# Nanobody design against a Spirosoma sigma-70 region 4 protein

The starting design was a 118-residue nanobody (VHH) with no reliably defined position on its target, an RNA polymerase sigma factor 70 region 4 type 2 domain-containing protein from Spirosoma. Every structure here was computed, so each binding effect is a prediction rather than a measurement.

Target sequence, possibly one domain of the protein: MYQVADTISNDNRELLATEEPLALSEYSSVVRDGLRQLSVQRRLVFTLRSEQGLSNEEVAEKLQIPVSLVKTQYYNACRFLRDYLRQHAGVKAMLVVMTTFCN

Starting design: QVQLVESGGGLVRPGGSLRLSCAASGSIFSFSAMGWYRQAPGKQRELVARIGSFTEPDYADSVKGRFTISRDNAKNAVYLQMNSLKPEDTAVYYCNARRVSRGIRDYWGQGTQVTVSS

Folding the sequences together gives this model.
């Protein structure tokens, strides 16, 4: 399950966010465990991209690494997380998390 | 109903301390980067501190060493401990939740006033 949420107003579009965050909160511990398996750099690249919304270029500047390495690390983080979630939490969890963070 | 509710603002003398709190519903809090922004009169809103579920805290240069952001996942809350306050810290402080899912979404609280003055 995934959702498309509109641009945020002060009212906060919580009805749509409620369904998505509830599903994510169910899987939060297994996601956290999966992310701990990544190297420090790969985990930072993933979270800066997927949690903070930085572009590849912004991550490269912040971490002082080449943009090409950012792209590779992000791809590998997403691939690892997909395989990890499928193995440890099942296909449903994998689909929910991957559509939320890794498109 | 989902909302971000700030508290803890007020008037304090230079050198004093305040602790801001922001309570969020779990539906926004999980996997959101949480942060504090501030806006002084006539200025643009600026990042003060940000903390993700999985990342180290990040601070504006002007507050490093004086402010500490923390989050309590069990209470769905984020805090800003503000020490050694200066008059230039005077602003409305806003809690922010940033969700990245097919685009960036920002949720904002209504703000809490911090005034640092003799």
């Amino acid at each position: 399950m995934y959702q498309v949420a509109d641009t945020i107003s002060n009212d906060n579009r919580e009805l749509l966010a409620t369904e998505e965050p509830l599903a994510l909160s169910e899987y939060s511990s297994v996601v956290r465990d999966g992310l701990r398996q990544l190297s420090v750099q790969r985990r930072l690249v993933f979270t800066l991209r997927s949690e903070q919304g930085l572009s590849n270029e912004e991550v490269a500047e912040k971490l002082q690494i080449p943009v090409s390495l950012v792209k590779t690390q992000y791809y590998n983080a997403c691939r690892f997380l997909r395989d990890y979630l499928r193995q440890h939490a099942g296909v449903k969890a994998m689909l929910v998390v991957m559509t939320t963070f890794c498109n | 109903q989902v909302q971000l509710v700030e508290s803890g603002g007020g008037l304090v003398r230079p050198g004093g301390s305040l602790r801001l709190s922001c309570a969020a519903s779990g539906s926004i809090f999980s996997f959101s980067a949480m942060g504090w922004y501030r806006q002084a009169p006539g200025k643009q809103r600026e990042l003060v501190a940000r903390i993700g579920s999985f990342t180290e805290p990040d601070y504006a240069d002007s507050v490093k060493g004086r402010f500490t952001i923390s989050r309590d996942n069990a209470k769905n809350a984020v805090y800003l401990q503000m020490n050694s306050l200066k008059p230039e810290d005077t602003a409305v402080y806003y809690c922010n939740a940033r969700r990245v899912s097919r685009g960036i979404r920002d949720y904002w609280g209504q703000g809490t006033q911090v005034t640092v003055s003799s």

Numbering runs sequentially along each chain, without an antibody scheme. All swaps were in the binder, each variant being built on the current lead, initially the starting design.

## S27V and I104S

For the binder carrying S27V and I104S, predicted association was disfavored relative to the starting design. CDR1 gained a hydrophobic side chain and CDR3 lost one, but neither design docked convincingly, leaving no contacts to explain the difference.

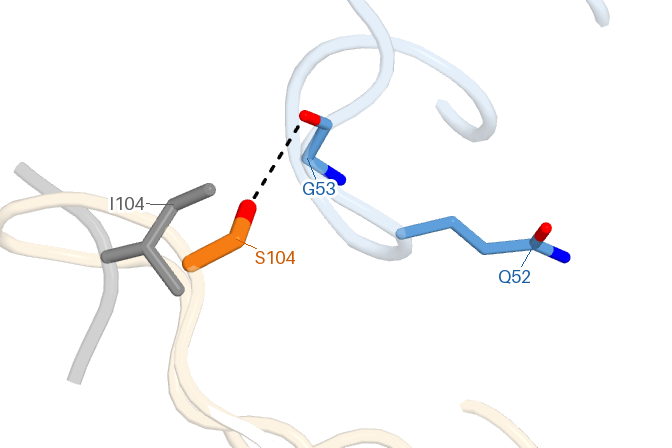
I104S near target Q52 and G53, with the old side chain gray, the new one orange and target residues blue. In every panel, a dashed line is a polar contact in that particular model; a bond that most other predictions lack is treated as absent in the text.

## G26L, I28T and F31Q

The G26L, I28T and F31Q variant was a weaker predicted binder than the starting design. CDR1 traded a flexible glycine for leucine and two hydrophobic residues for polar ones, and its placement stayed uncertain.

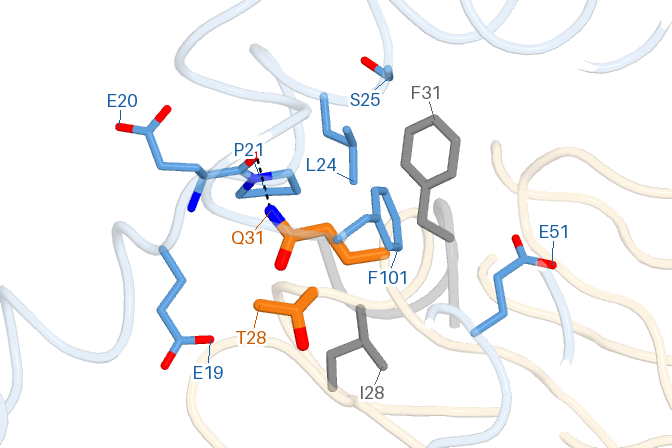
F31Q and I28T with target E19, E20, P21, L24 and F101.

## F31L and V100H

When F31L and V100H were modeled, the complex was destabilized. An aromatic ring left CDR1 and a polar imidazole entered CDR3, again without a dependable structure to show why.

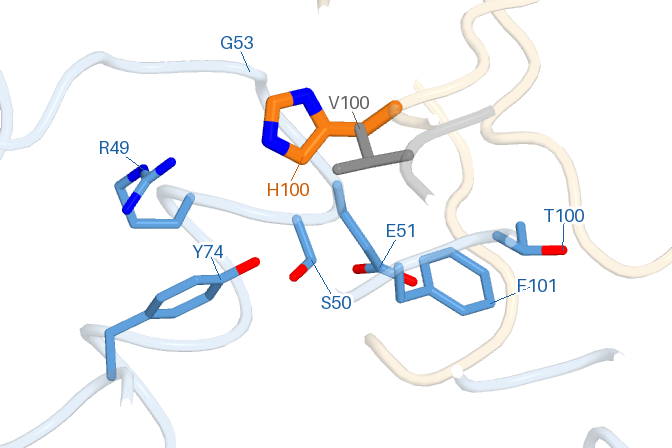
V100H among target R49, S50, E51 and G53.

## S27I, F31K and G52K

S27I, F31K and G52K gave weaker predicted binding than the starting design. Adding an isoleucine and positive charges in CDR1 and CDR2 produced no defined interface, so the starting design remained the current lead.

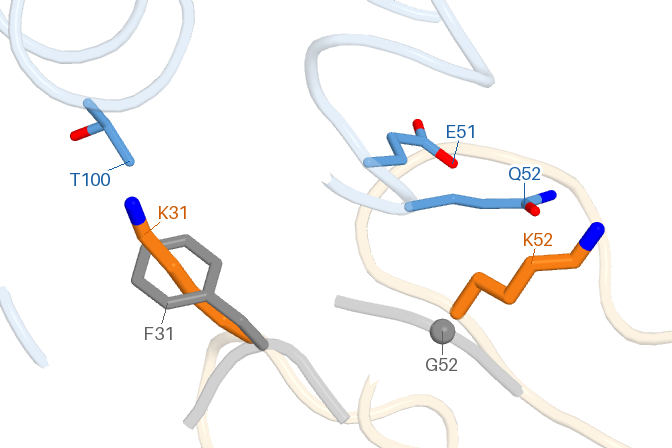
F31K and G52K near target E51, Q52 and T100, with the old binder laid onto the new pose.

## A33L, S53F and F54I

With A33L, S53F and F54I, predicted association was strongly favored over the starting design, and a defined pose appeared. In CDR2, F53 lay against target L24, Y27, S28 and F101, while I54 nestled among target V31, R32, L35, F46, T47 and E51. Both backbones hydrogen-bonded to target R32 and E51, and that of F53 also to target S28. In CDR1, L33 met target Q52.

Moving the aromatic ring one position earlier and following it with a branched aliphatic residue plausibly matched this largely hydrophobic, helical surface. No swap was isolated, and all three were carried forward in the new lead.

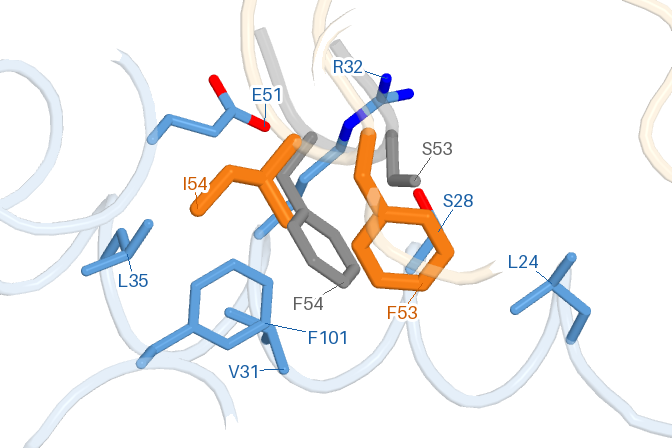
F54I and S53F with target L24, V31, R32, L35, E51 and F101, the old binder laid onto the new pose.

## I54D and R98L

The I54D and R98L variant was predicted to bind far more weakly than the current lead, and lost its defined pose. Aspartate put a charge where I54 had met target V31, L35 and F46. Leucine could not reproduce the hydrogen bond from R98, in CDR3, to the backbone of target Q52. Either loss could have mattered.

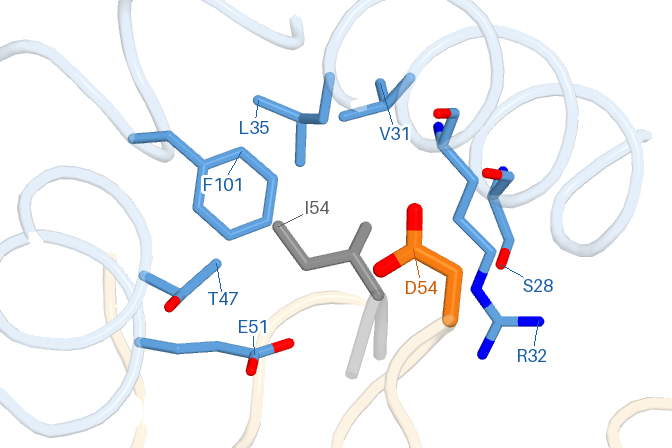
I54D with target V31, R32, L35 and E51, the variant laid onto the earlier pose.

## S30H, F53H and T55K

Modeling S30H, F53H and T55K greatly destabilized the complex and left its arrangement uncertain. S30 had only grazed target L24. Histidine offered less hydrophobic surface than F53 had presented to target L24, Y27 and F101. Lysine, although opposite in charge to target E51, may have been too long to replace the hydrogen bond T55 made there.

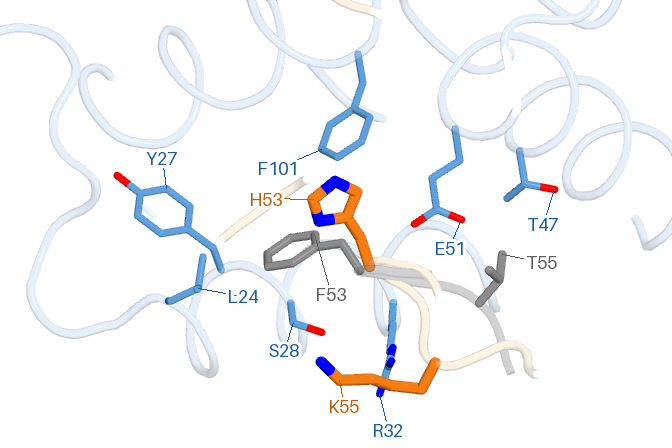
F53H and T55K with target L24, Y27, T47, E51 and F101, the variant laid onto the earlier pose.

## F29Y, F53Y and T55V

Against the current lead, F29Y, F53Y and T55V were computed to be far weaker, with no settled placement. F29 had brushed target L24, whereas F53 was well surrounded and perhaps had no room for a hydroxyl. Valine kept the shape of T55 but lacked the hydroxyl for bonding to target E51.

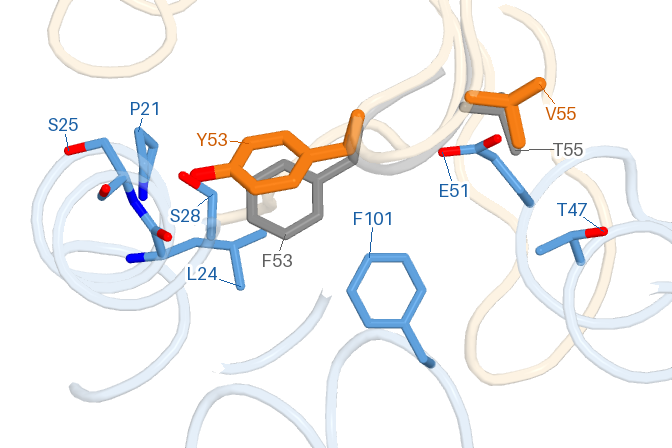
F53Y and T55V near target L24, S28, T47, E51 and F101.

## G52V and F53S

For the binder carrying G52V and F53S, modeled association was heavily disfavored, and docking became unreliable. Serine removed the ring that had covered target L24, Y27 and F101. Valine may also have crowded CDR2 where G52 had skimmed target R32 and E51.

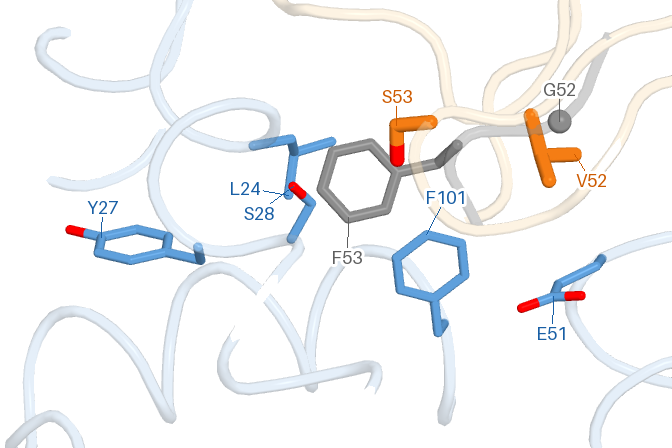
F53S and G52V with target L24, Y27, S28, E51 and F101.

## F31E and S101D

The F31E and S101D variant was a far weaker predicted binder, with no clear pose. F31 had rested on target L24, Y27, V96, T100 and F101, probably a poor setting for a carboxylate. In CDR3, S101 had touched target T100 and hydrogen-bonded to target N103 and the T99 backbone; aspartate lacks serine's donor hydroxyl.

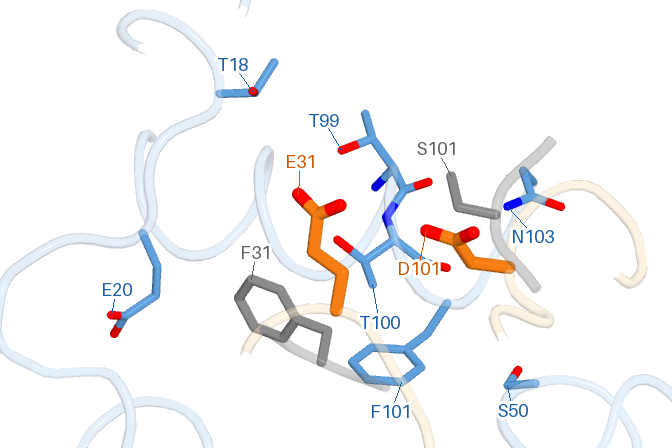
F31E and S101D near target T99, T100, F101 and N103, the variant laid onto the earlier pose.

## F31R and I54F

When F31R and I54F were modeled, the complex was sharply destabilized and its geometry became doubtful. Arginine brought charge to the nonpolar patch under F31. The restored phenylalanine at 54 may have fitted less well than isoleucine beside target V31 and L35.

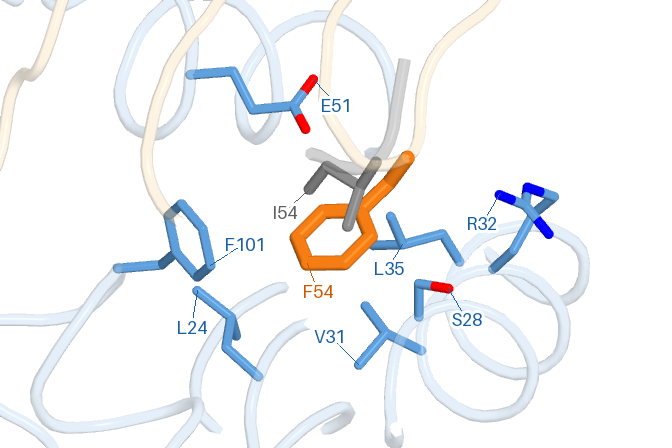
I54F among target V31, R32, L35 and E51.

## S27D, F29Q and T55R

S27D, F29Q and T55R came out far weaker than the current lead in the prediction, without a trustworthy pose. S27 had made no lasting contact and F29 only a slight one. That cast suspicion on the long arginine, which replaced a compact threonine seated against target T47 and bonded to target E51.

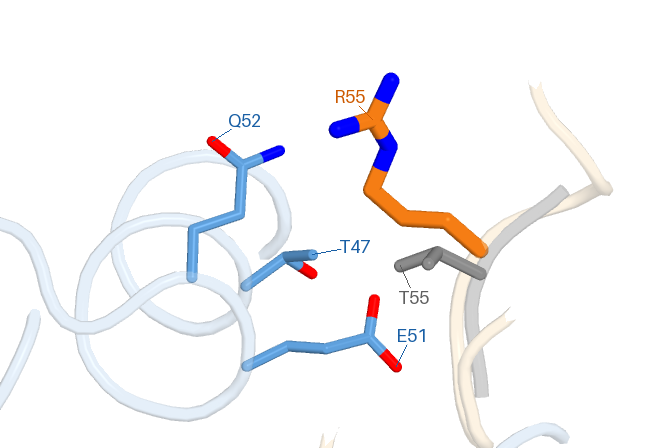
T55R beside target T47, E51 and Q52.

## L33R, G52V and I54W

With L33R, G52V and I54W, predicted association was strongly disfavored, and no defined interface remained. Arginine replaced the leucine against target Q52, while valine and tryptophan enlarged CDR2 near target R32 and E51. The extra bulk may have held the loop's backbone away from these hydrogen-bond partners.

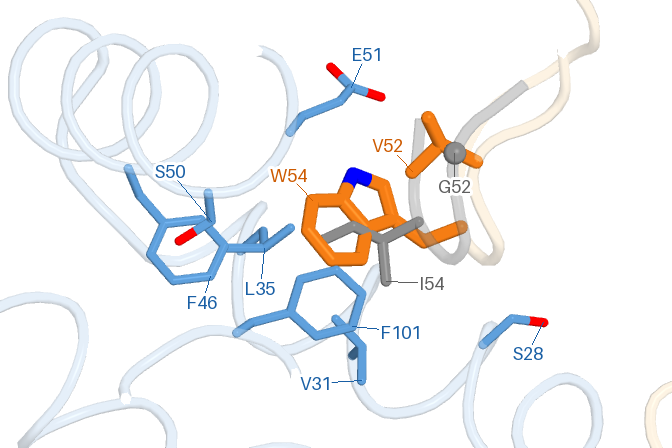
I54W and G52V with target V31, L35, F46 and E51.

## L33A, I54F and T55I

The L33A, I54F and T55I variant was expected to bind far more weakly and could not be placed reliably. It shortened the side chain meeting target Q52, enlarged the one beside target V31 and L35, and removed the hydroxyl facing target E51. Retaining F53 was apparently insufficient.

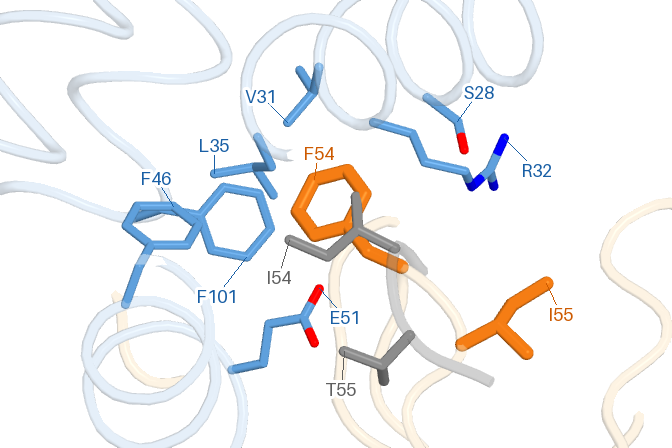
I54F and T55I near target V31, R32, L35, F46 and E51.

## L33A, F53W and I54P

Modeling L33A, F53W and I54P severely destabilized the complex, leaving the pose unresolved. Alanine offered target Q52 less surface, and tryptophan may have overfilled the F53 site. Proline restricts the backbone and lacks an amide hydrogen, a likely liability where I54's backbone had bonded to target R32 and E51.

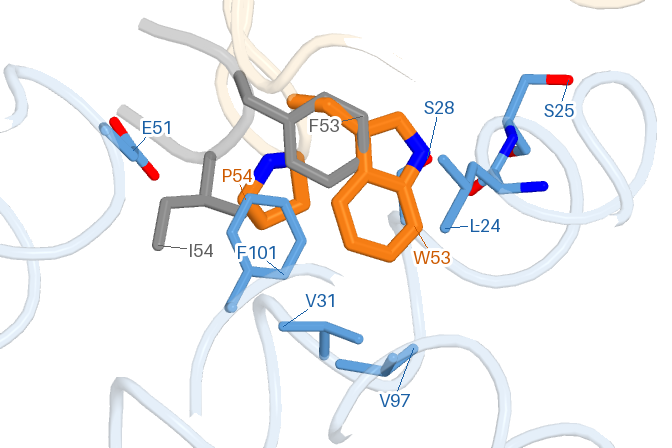
F53W and I54P with target L24, S28, V31, E51 and F101.

## S27A and R98N

Compared with the current lead, S27A and R98N gave far weaker computed binding and no convincing pose. Because S27 had no persistent target contact, the likelier cause was asparagine being too short to reach the backbone of target Q52 as R98 had.

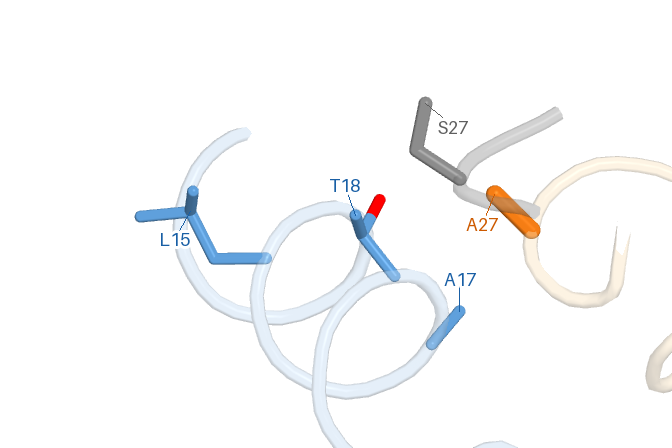
S27A with target L15, A17 and T18.

## F31I, R98Q and S101R

For the binder carrying F31I, R98Q and S101R, predicted association was heavily disfavored and placement uncertain. Isoleucine kept position 31 hydrophobic but lacked its broad ring. The CDR3 swaps may have disrupted hydrogen bonds to target Q52, T99 and N103. The A33L, S53F and F54I design remained the current lead.

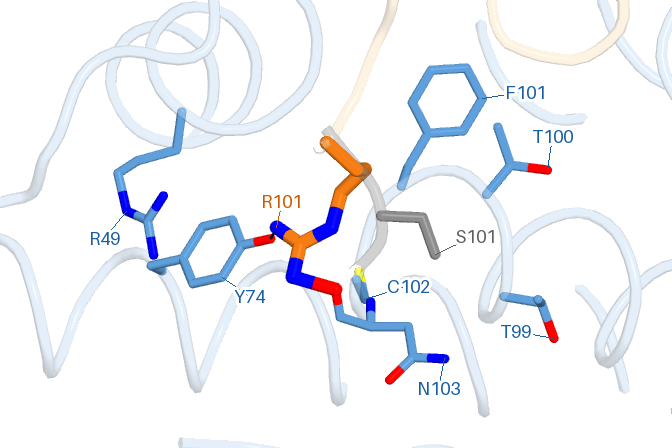
S101R near target T99, T100, F101 and N103.

## S30A and I104V

The S30A and I104V variant was a stronger predicted binder than the current lead. Where S30 had only grazed target L24, A30 sat against it, and V104 kept the contact I104 had made with target G53. Binder I54 stopped leaning on target E51 but retained its backbone hydrogen bond there. A methyl group plausibly suited the target leucine better than a hydroxyl did, though neither swap was tested alone. Both were carried forward.

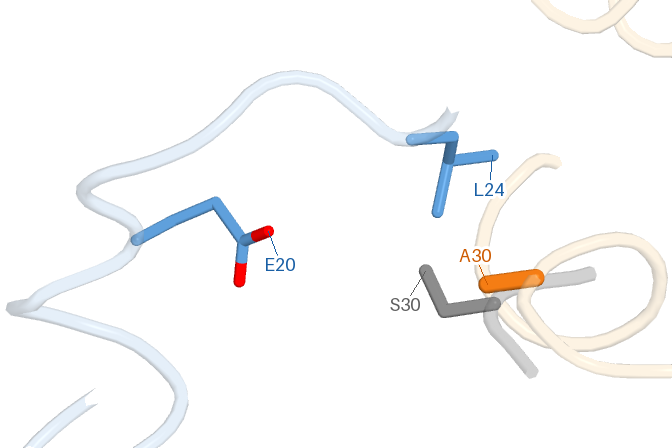
S30A beside target E20 and L24.

## F31D and R102Y

When F31D and R102Y were modeled, the complex was greatly destabilized relative to the new lead, and the binder shifted. D31 kept only glancing contact with target L24 and T100, losing target Y27, V96 and F101. Binder F29 and A30 came away from target L24, and F53 from target Y27.

In CDR3, Y102 settled against target N103, which R102 had only brushed, and I54 regained its contact with target E51. These gains apparently could not offset the lost hydrophobic surface, and the swaps were dropped.

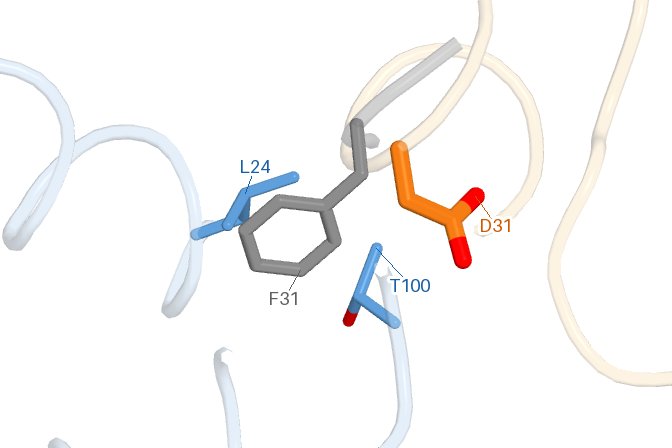
F31D near target L24 and T100, with the old binder laid onto the new pose.

## A33L, S53F, F54I, S30A and I104V together

The best design combined these five swaps. It was predicted to bind far better than the start, although its modeled interface was only moderately confident.

Final design: QVQLVESGGGLVRPGGSLRLSCAASGSIFAFSLMGWYRQAPGKQRELVARIGFITEPDYADSVKGRFTISRDNAKNAVYLQMNSLKPEDTAVYYCNARRVSRGVRDYWGQGTQVTVSS

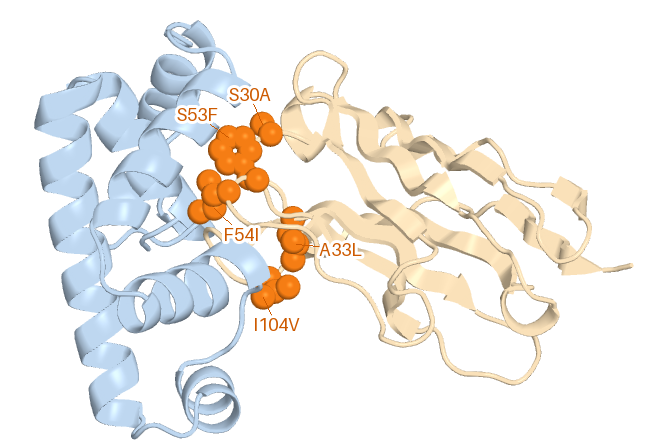
The whole final complex, with the target pale blue, the binder pale orange and side chains that differ from the start as orange spheres.

## What the predictions favored

The predictions favored closely fitted hydrophobic side chains on the target's helices, with CDR2 at the center. Binder position 53 did best as phenylalanine against target L24, Y27 and F101, and position 54 as isoleucine against target V31, R32 and L35, both with backbones free to bond to target R32 and E51. They were flanked by glycine at 52 and a threonine at 55 that hydrogen-bonded to target E51.

In CDR1, the models favored aromatic F31 across target L24, Y27, V96, T100 and F101, small nonpolar A30 beside target L24, and L33 against target E51 and Q52. Binder F29 and framework N73 also met target L24. In CDR3, the long R98 reached the backbone of target Q52, while compact residues lined the edge: V100 and V104 by target G53, and S101 by target T100.

The changes to avoid were those recurring in disfavored variants: charge or loss of the ring at 31, added bulk at 52, smaller, more polar or larger residues at 53, aromatics, aspartate or proline at 54, loss of the hydroxyl at 55, shorter residues at 98, and charge at 101. Since every variant combined swaps, each of these preferences remains an inference.